The target is a DUF302 domain-containing protein from Alphaproteobacteria, possibly one domain of it: MQVIPSSQSFDKLVESLKTAIASHKMGLVTQACGSCGAKAQGYDIPGNFVAGVFRNDFARRLFAIHVPAGIEAPIRFYVTENADGTATLTYRLPSAIFAAYEVPALAPLGTELDEIFTAITKDAVK

The starting design is an 80-residue minibinder: SLQKEKLLKFLEEFGKEHMPDAPGTREMISLYVKTHPMDTDDDVREFVDWAIDNYPELYGNPKLAKLFREAILGKFRELQ

Predicted structure:
Amino acid sequence: MQVIPSSQSFDKLVESLKTAIASHKMGLVTQACGSCGAKAQGYDIPGNFVAGVFRNDFARRLFAIHVPAGIEAPIRFYVTENADGTATLTYRLPSAIFAAYEVPALAPLGTELDEIFTAITKDAVK
Amino acid sequence: SLQKEKLLKFLEEFGKEHMPDAPGTREMISLYVKTHPMDTDDDVREFVDWAIDNYPELYGNPKLAKLFREAILGKFRELQ
């Protein structure tokens, strides 16, 4: 579990994350803002946002190696608002996610995705 | 640049007309353009290919995907 604090506000970190995803040519293929949904119904809760990130060429490789691991795509980034008004970025390394399947052929894909997710993280929290 | 700003405005108008119910997709395709060079036909083809491959509003609608490719490349070439 990678847990990276940022001095940015929740809204700014979400914006920076989306920019970083696009700049690294990845797809933001699912998203859910739990705090947005709560606010729309009159509940004010701390910022809460999930981004599902992948790319369809990586998906085809994943399915060709081990279809059951396909449940893990898209891989999620998680942004949460801290009590002091800053935000935290959380994700699991793709290699760690795939290691649980005990399929050695997944390891190179996991390592390649780790580099991309780490680069997105560094750009998002700058 | 002024050319990229005009391309982004065109892209926004295209998205409002053809993908009104997909604001997330429209945001991400704009962010790609903002964060990459759009100086050559190849730059724009790479953008269009990426968008079509990754967003179901495009890969799931071949007629719209074709229109998107033609319209964006056409606008880019007009701005040259």

The site on the target runs from a helix bearing Lys18, Ile21, Ala22 and Ser23, through a loop at Lys25 and Met26, into a strand at Gly27 and Leu28. Arg55, Asn56, Asp57 and Arg60 form an adjoining patch. The binder meets this surface with its second and third helices and nearby loops. Every structure and outcome here is a model's prediction, and none has been checked by experiment.

Round 1 introduces p.Met28Asn and p.Thr35Ala into the binder's second helix. Met28 lies against the target's Lys18, Ile21, Ala22 and Leu28, while Thr35 rests on its Ser23. The pair is predicted to diminish binding. Ala35 still touches Ser23, but Asn28 reaches only Leu28, hydrogen bonding to its backbone. A short polar group probably covers this greasy patch poorly, though either substitution could contribute.

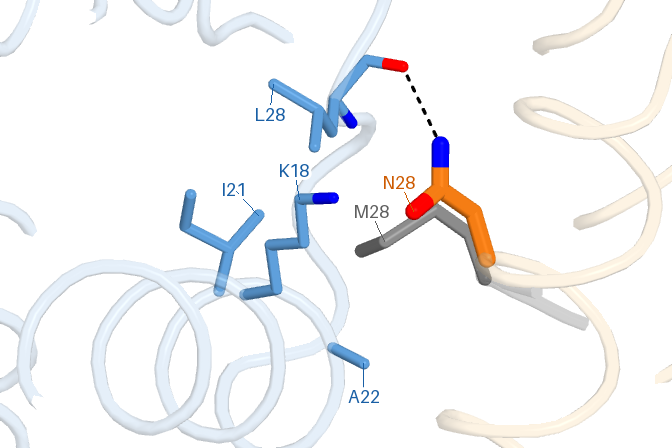
Close-up of p.Met28Asn with target Lys18, Ile21, Ala22 and Leu28, showing the old side chain in gray, the new in orange and the target's residues in blue. Only one of the repeated predictions is pictured each time, with dashes for its possible hydrogen bonds; only those that persist from model to model count as bonds in the text.

Round 2 returns to the starting design with p.Glu27Ser and p.Met28Phe. Glu27 leans on target Lys18 and forms a salt bridge with it, and Met28 touches the same lysine. Predicted binding is weaker. Ser27 makes no lasting contact, and Phe28 keeps the hydrophobic patch but misses Lys18. Loosening the hold on that lysine may be the cost.

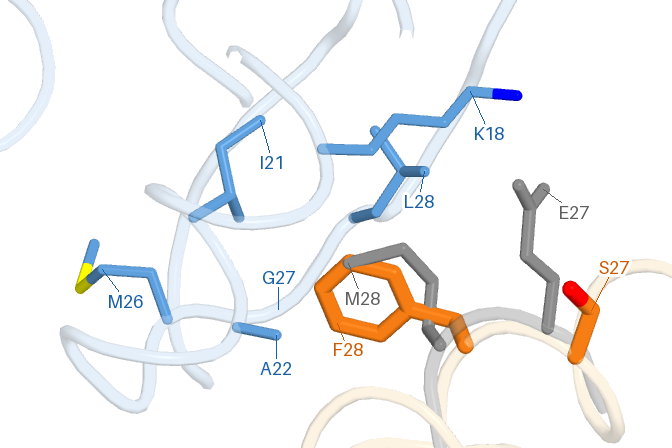
The substitutions p.Glu27Ser and p.Met28Phe near target Lys18, Ile21, Ala22 and Leu28.

In round 3, p.Glu27Arg and p.Leu31Phe replace two binder residues that sit against target Lys18. This variant is far less likely to bind, by the model, which cannot place it reliably on the target. Turning an acid into a base beside a lysine plausibly causes repulsion, although the larger ring may add to the trouble.

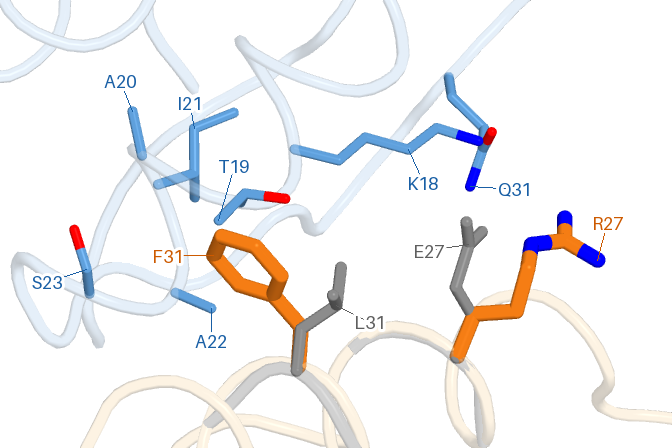
The p.Glu27Arg and p.Leu31Phe variant laid onto the earlier design's pose, near target Lys18, Thr19 and Ala22.

Round 4 makes p.Gly24Ala and p.Ile29Phe, also in the second helix. Gly24 only grazes target Gln31, and Ile29 has no persistent partner on the target. Together they are predicted to boost binding, and both are carried forward. The contacts do not explain the gain: Ala24 and Phe29 engage no more than their predecessors, and the salt bridge from binder Asp53 to target Arg60 disappears. Alanine favors helices more than glycine does, so a steadier binder is one possibility.

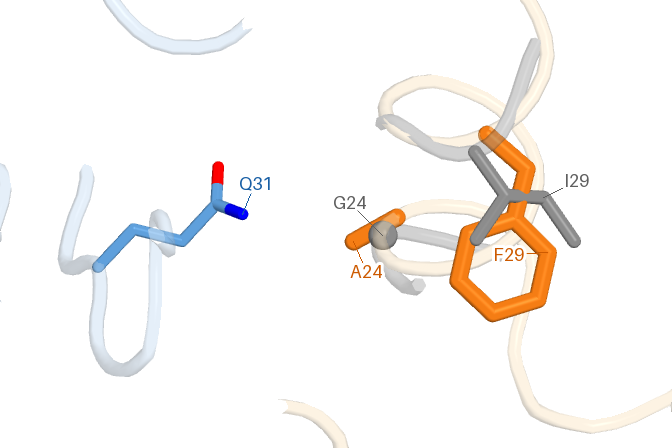
The substitutions p.Gly24Ala and p.Ile29Phe, with target Gln31.

Round 5 tests p.Tyr59His in the binder's fourth helix, where the tyrosine just brushes target Asn56. Binding is predicted to be weaker than for the best design so far. His59 brushes Asn56 too, and the Asp53 salt bridge returns, so the interface offers no clear reason.

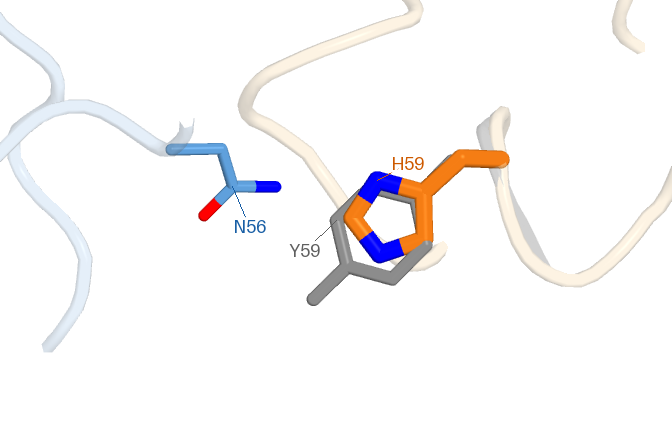
Close-up of p.Tyr59His beside target Asn56.

Round 6 combines p.Glu27Trp with p.Glu46Leu, in the third helix. These glutamates form salt bridges with the target's Lys18 and Lys25, respectively. Predicted binding is much weaker, and no dependable arrangement of the complex emerges. Hydrophobic replacements cannot balance either lysine's charge, which likely accounts for the loss.

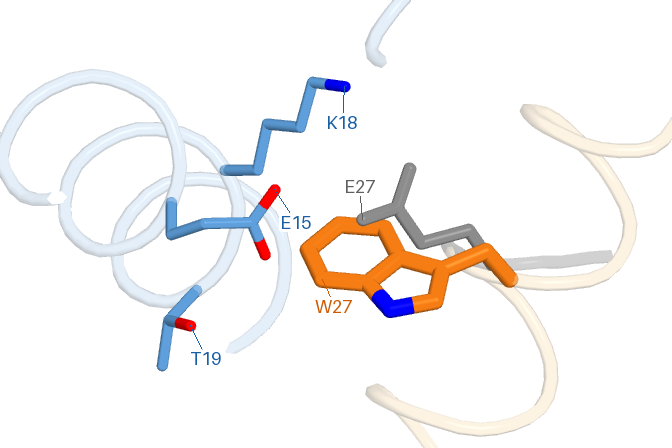
Close-up of p.Glu27Trp with target Glu15, Lys18 and Thr19.

Round 7 brings p.Asn54His and p.Tyr59Phe. Binder Asn54 nestles against target Arg55 and hydrogen bonds to the backbone of Asn56, which Tyr59 lightly touches. The variant is less likely to bind, by the model. His54 contacts target Gly27 and Arg55 but lacks the hydrogen bond, and Phe59 no longer holds a contact. The added packing may be a poor trade for that bond.

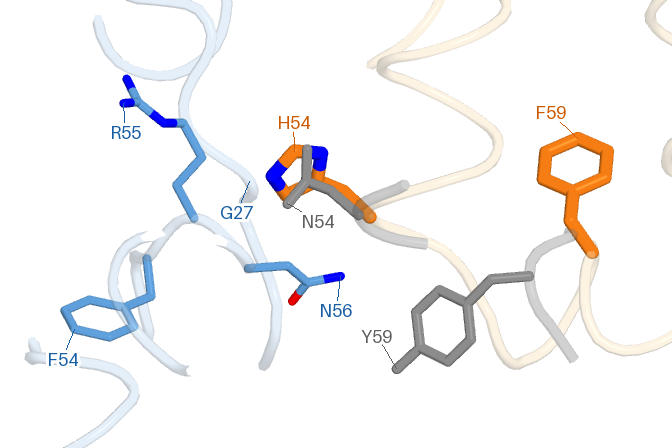
The substitutions p.Asn54His and p.Tyr59Phe near target Gly27, Arg55 and Asn56.

In round 8, p.His36Asn alters the loop after the binder's second helix. His36 sits against target Ser23 and Lys25 and hydrogen bonds to the Ser23 backbone. Predicted binding is stronger, and this becomes the best design so far. Asn36 keeps the packing but bonds to the backbone of Ala22, while binder Thr35 takes over the bond to Ser23. Binder Glu46 now also presses against Lys25, and Trp50 against target Met26. Backbone carbonyls at the end of a helix often lack partners, and the compact amide seems to let the binder satisfy them more fully.

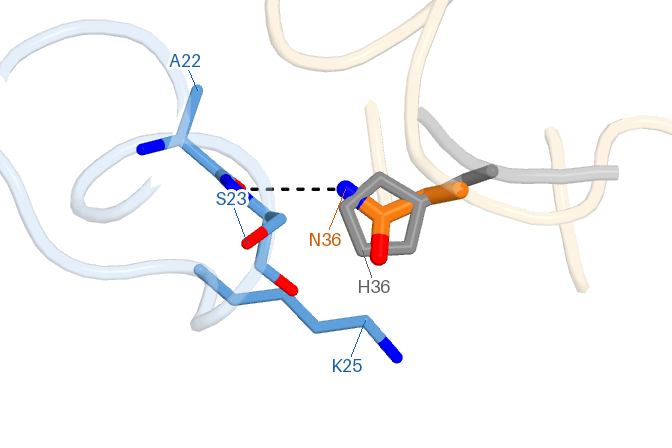
Close-up of p.His36Asn with target Ala22, Ser23 and Lys25.

Round 9 applies p.Asn36Tyr and p.Asn54Asp to that design. The binder's asparagines hydrogen bond to the target backbone at Ala22 and Asn56, respectively. The pair is predicted to diminish binding sharply, leaving no trustworthy complex to inspect. Tyrosine may be too bulky, and aspartate cannot donate a side-chain hydrogen bond and brings negative charge toward target Asp57. Their effects cannot be separated.

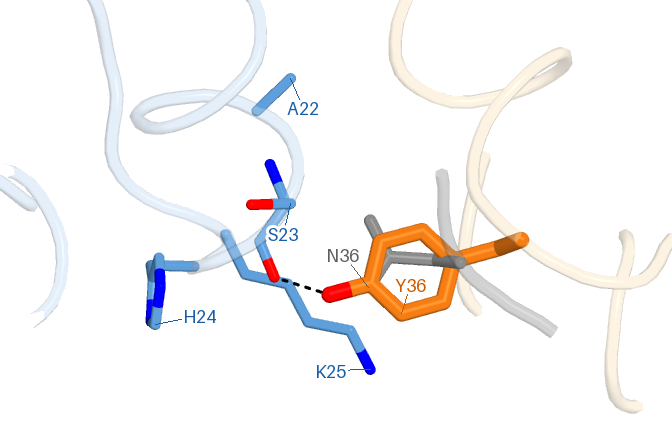
Close-up of p.Asn36Tyr with target Ala22, Ser23, His24 and Lys25.

Round 10 tries p.Asn36Thr alone, replacing the amide that bonds to target Ala22 and touches Ser23 and Lys25. By the model, this design is less likely to bind. Thr36 retains only Lys25, and neighboring Thr35 loses its bond to Ser23. Being small and polar is apparently not enough without the right reach.

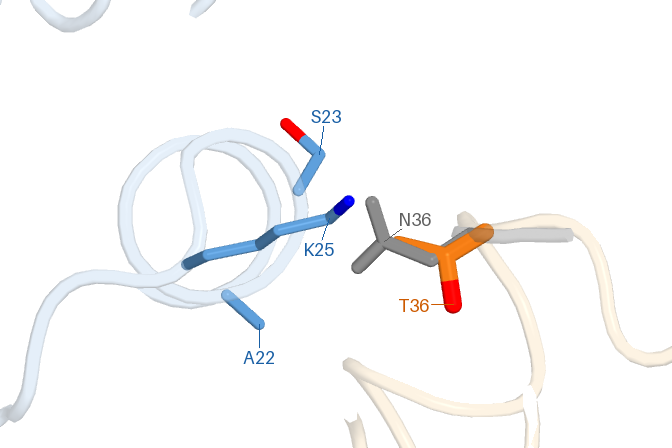
Close-up of p.Asn36Thr with target Ala22, Ser23 and Lys25.

Round 11 shortens two binder acids through p.Glu27Asp and p.Glu46Asp. The glutamates lie along target Lys18 and Lys25 and pair with their charges. Predicted binding becomes far weaker. Neither aspartate stays in touch with the target. Since the charge is preserved, side-chain length appears to matter at one or both positions.

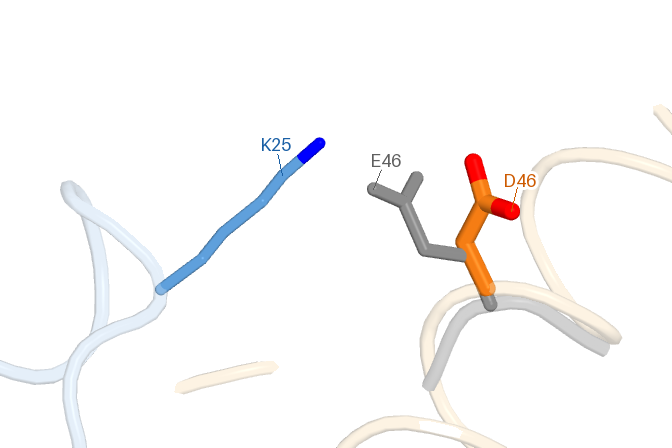
Close-up of p.Glu46Asp with target Lys25.

Round 12 joins p.Glu46Gln to p.Tyr59Phe. Glu46 provides packing and a salt bridge at target Lys25, and Tyr59 skims target Asn56. The result is much less likely to bind, by the model. Gln46 still rests on Lys25, and binder Asn36 gains a hydrogen bond to that lysine, but the salt bridge is gone and Phe59 has no stable contact. The missing charge is the main suspect, as Phe59 came with a smaller loss in round 7.

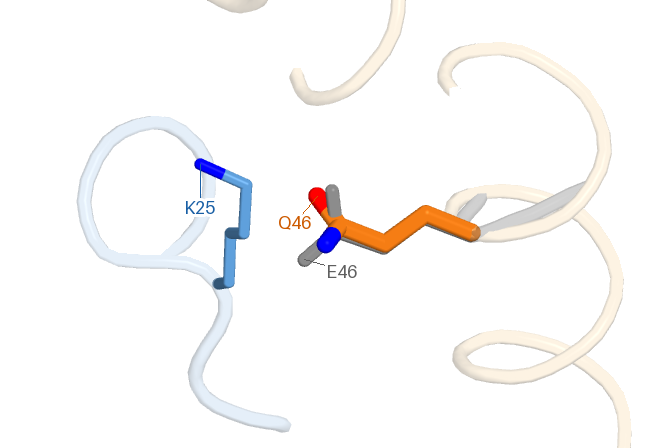
Close-up of p.Glu46Gln with target Lys25.

Round 13 makes p.Asp53Gly and p.Tyr55Ser, around the end of the binder's third helix. Asp53 bonds through its backbone to target Asn56 and, in the best design so far, again pairs with Arg60. Tyr55 touches target Leu28 and hydrogen bonds to its backbone. These substitutions are predicted to diminish binding greatly. Gly53 scarcely meets Asn56, and Ser55 falls out of contact. Binder Trp50 gains a backbone bond at target Met26 but stops packing against Lys25. This side of the interface has probably lost its anchoring.

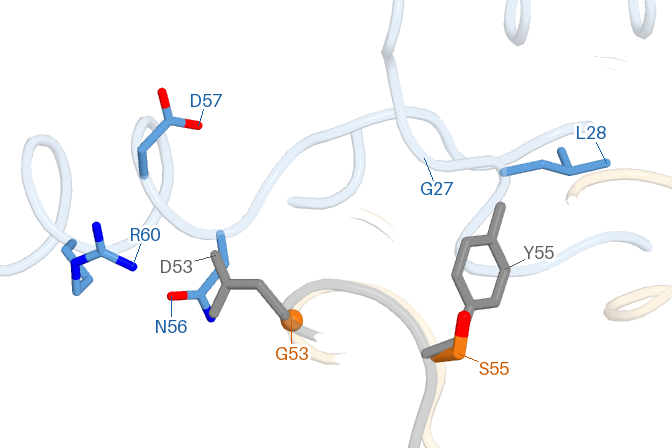
The substitutions p.Asp53Gly and p.Tyr55Ser near target Leu28, Asn56 and Arg60.

Round 14 pairs p.Asn36His with p.Glu46Gln. Both outgoing residues flank target Lys25, with Asn36 bonded to Ala22 and Glu46 supplying the salt bridge. Predicted binding is far weaker. His36 reclaims the Ser23 backbone bond from Thr35, Gln46 hardly reaches Lys25, and the Trp50 contact with Met26 and the Asp53 salt bridge vanish. Undoing round 8 while removing the charge likely compounds the damage.

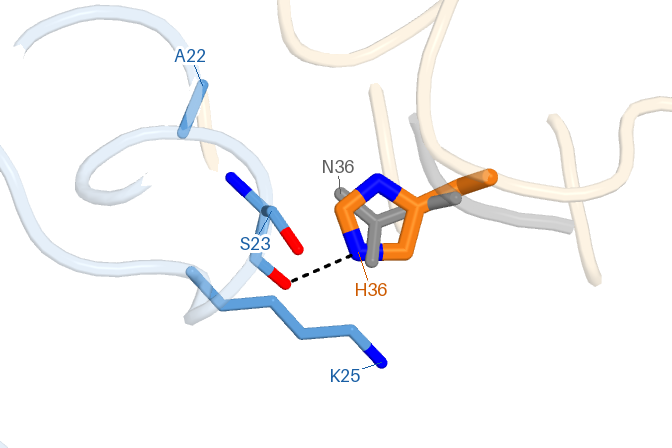
Close-up of p.Asn36His with target Ala22, Ser23 and Lys25.

Round 15 tests p.Tyr32His in the second helix, where the tyrosine lies against target Lys25. The substitution is predicted to diminish binding. His32 still touches the lysine, but binder Glu46 no longer packs against it. The larger ring may be better at holding that flexible side chain in place.

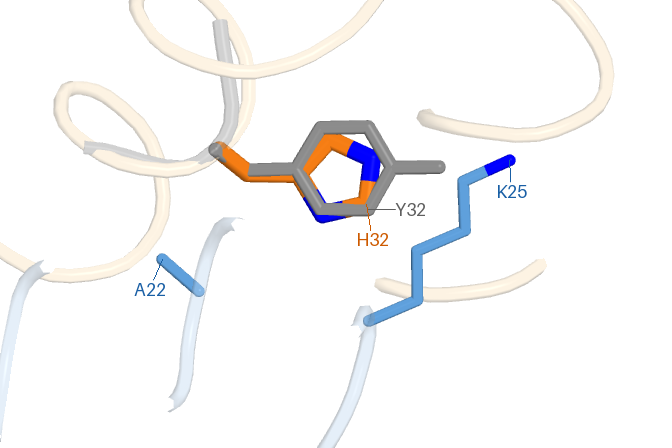
Close-up of p.Tyr32His with target Ala22 and Lys25.

Round 16 takes p.Leu31Phe by itself, changing a leucine that rests on target Lys18. The variant is less likely to bind, by the model. Phe31 extends its contact to target Thr19, yet the bond from Thr35 to Ser23 and the bridge from Asp53 to Arg60 are lost. The extra bulk perhaps nudges the binder out of position. The milder loss suggests that Arg27 added to the penalty in round 3.

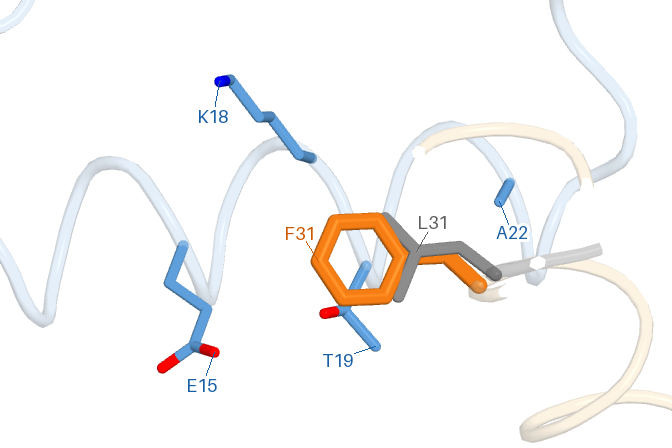
Close-up of p.Leu31Phe with target Lys18, Thr19 and Ala22.

In round 17, p.Tyr55Leu replaces the binder loop residue that touches target Leu28 and bonds to its backbone. Predicted binding is much weaker. Leu55, like serine before it, keeps no regular contact with the target. Reaching the strand seems to take a long ring tipped with a hydroxyl, and hydrophobicity alone does not suffice.

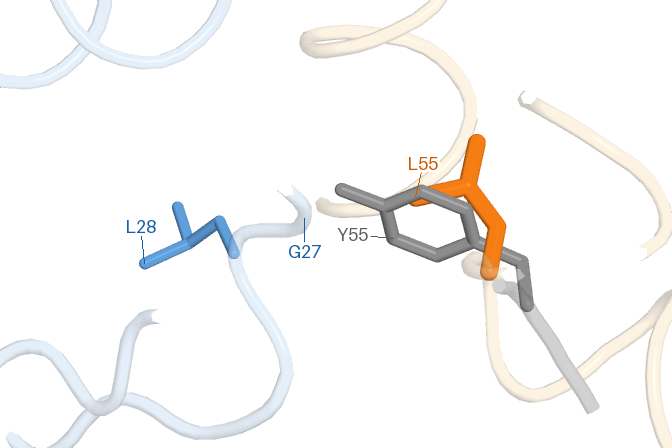
Close-up of p.Tyr55Leu with target Gly27 and Leu28.

Round 18 introduces p.Leu31Tyr and p.Tyr32Asn at binder positions that rest on target Lys18 and Lys25, respectively. By the model, this design is far less likely to bind. Tyr31 spreads onto Thr19, and Asn32 leaves Lys25 to bond with the Ala22 backbone. Binder Asn36 gives up its Ala22 bond and its Lys25 packing for a hydrogen bond to that lysine, and Thr35 loses its Ser23 bond. Added bulk and a competing amide may together disrupt the network.

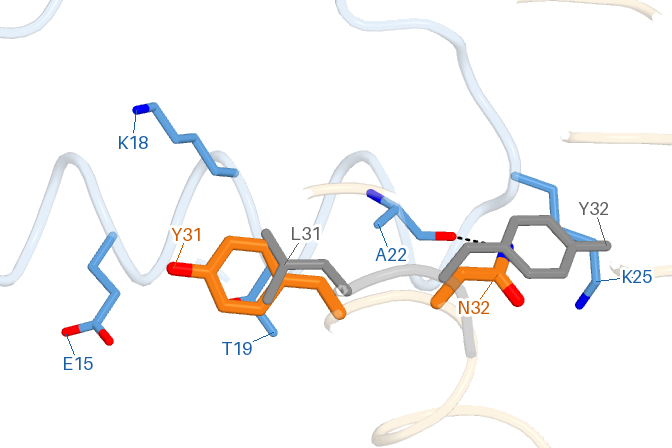
The substitutions p.Leu31Tyr and p.Tyr32Asn near target Lys18, Thr19, Ala22 and Lys25.

Round 19 tries p.Asn36Leu, exchanging the amide bonded to target Ala22 for a nonpolar group of similar size. Binding is predicted to be weaker. Leu36 preserves the packing on Ser23 and Lys25, but the Ala22 bond goes, along with the Thr35 bond and the Asp53 salt bridge. As with histidine and threonine, the missing link to Ala22 is a likely cause.

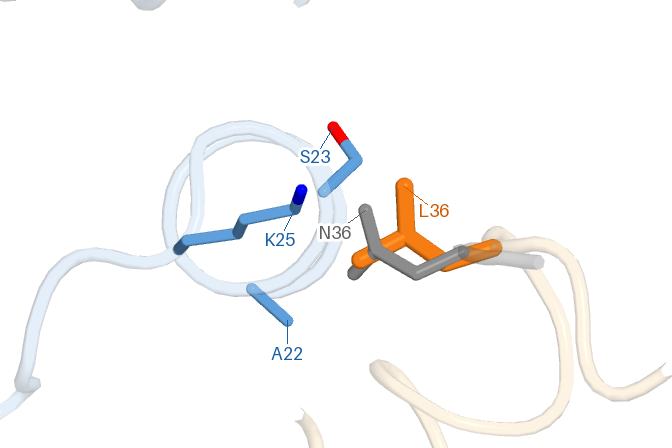
Close-up of p.Asn36Leu with target Ala22, Ser23 and Lys25.

The best design overall comes from round 8 and carries p.Gly24Ala, p.Ile29Phe and p.His36Asn. Its interface is modelled with confidence, and it is far more likely to bind than the starting design, by the model. Its sequence is: SLQKEKLLKFLEEFGKEHMPDAPATREMFSLYVKTNPMDTDDDVREFVDWAIDNYPELYGNPKLAKLFREAILGKFRELQ

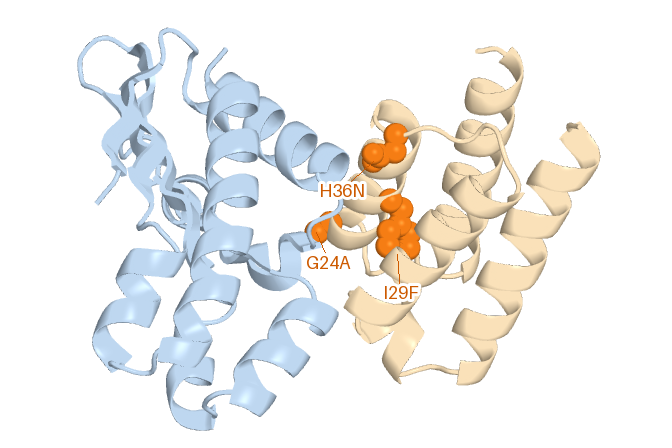
The whole final complex, with the target in pale blue, the binder in pale orange and the side chains that differ from the start as orange spheres.

The predictions favor a binder that meets the target's lysines with both charge and packing. Glu27, Met28 and Leu31 surround target Lys18, with the methionine also covering Ile21, Ala22 and Leu28. Tyr32, Glu46 and Trp50 enclose target Lys25, although Trp50 itself is never varied. Full-length glutamates look preferable at 27 and 46, with the caveat that they are only changed alongside other substitutions.

The predictions also favor well-placed hydrogen bonds to the target's backbone: binder Asn36 to Ala22, Thr35 to Ser23, Tyr55 to Leu28 and Asn54 to Asn56. Single substitutions make the clearest case for a compact amide at 36 and a tyrosine at 55. Asp53 adds a salt bridge to target Arg60, but that contact does not reliably track the outcome. Away from the main contacts, Ala24 with Phe29, and Tyr59, are preferred for reasons that remain unclear.

By these predictions, the things to avoid are shortening, neutralizing or reversing the acids that face the lysines, putting an aromatic ring at binder position 31, shrinking the tyrosines at 32 and 55, and trading a backbone hydrogen bond for packing alone.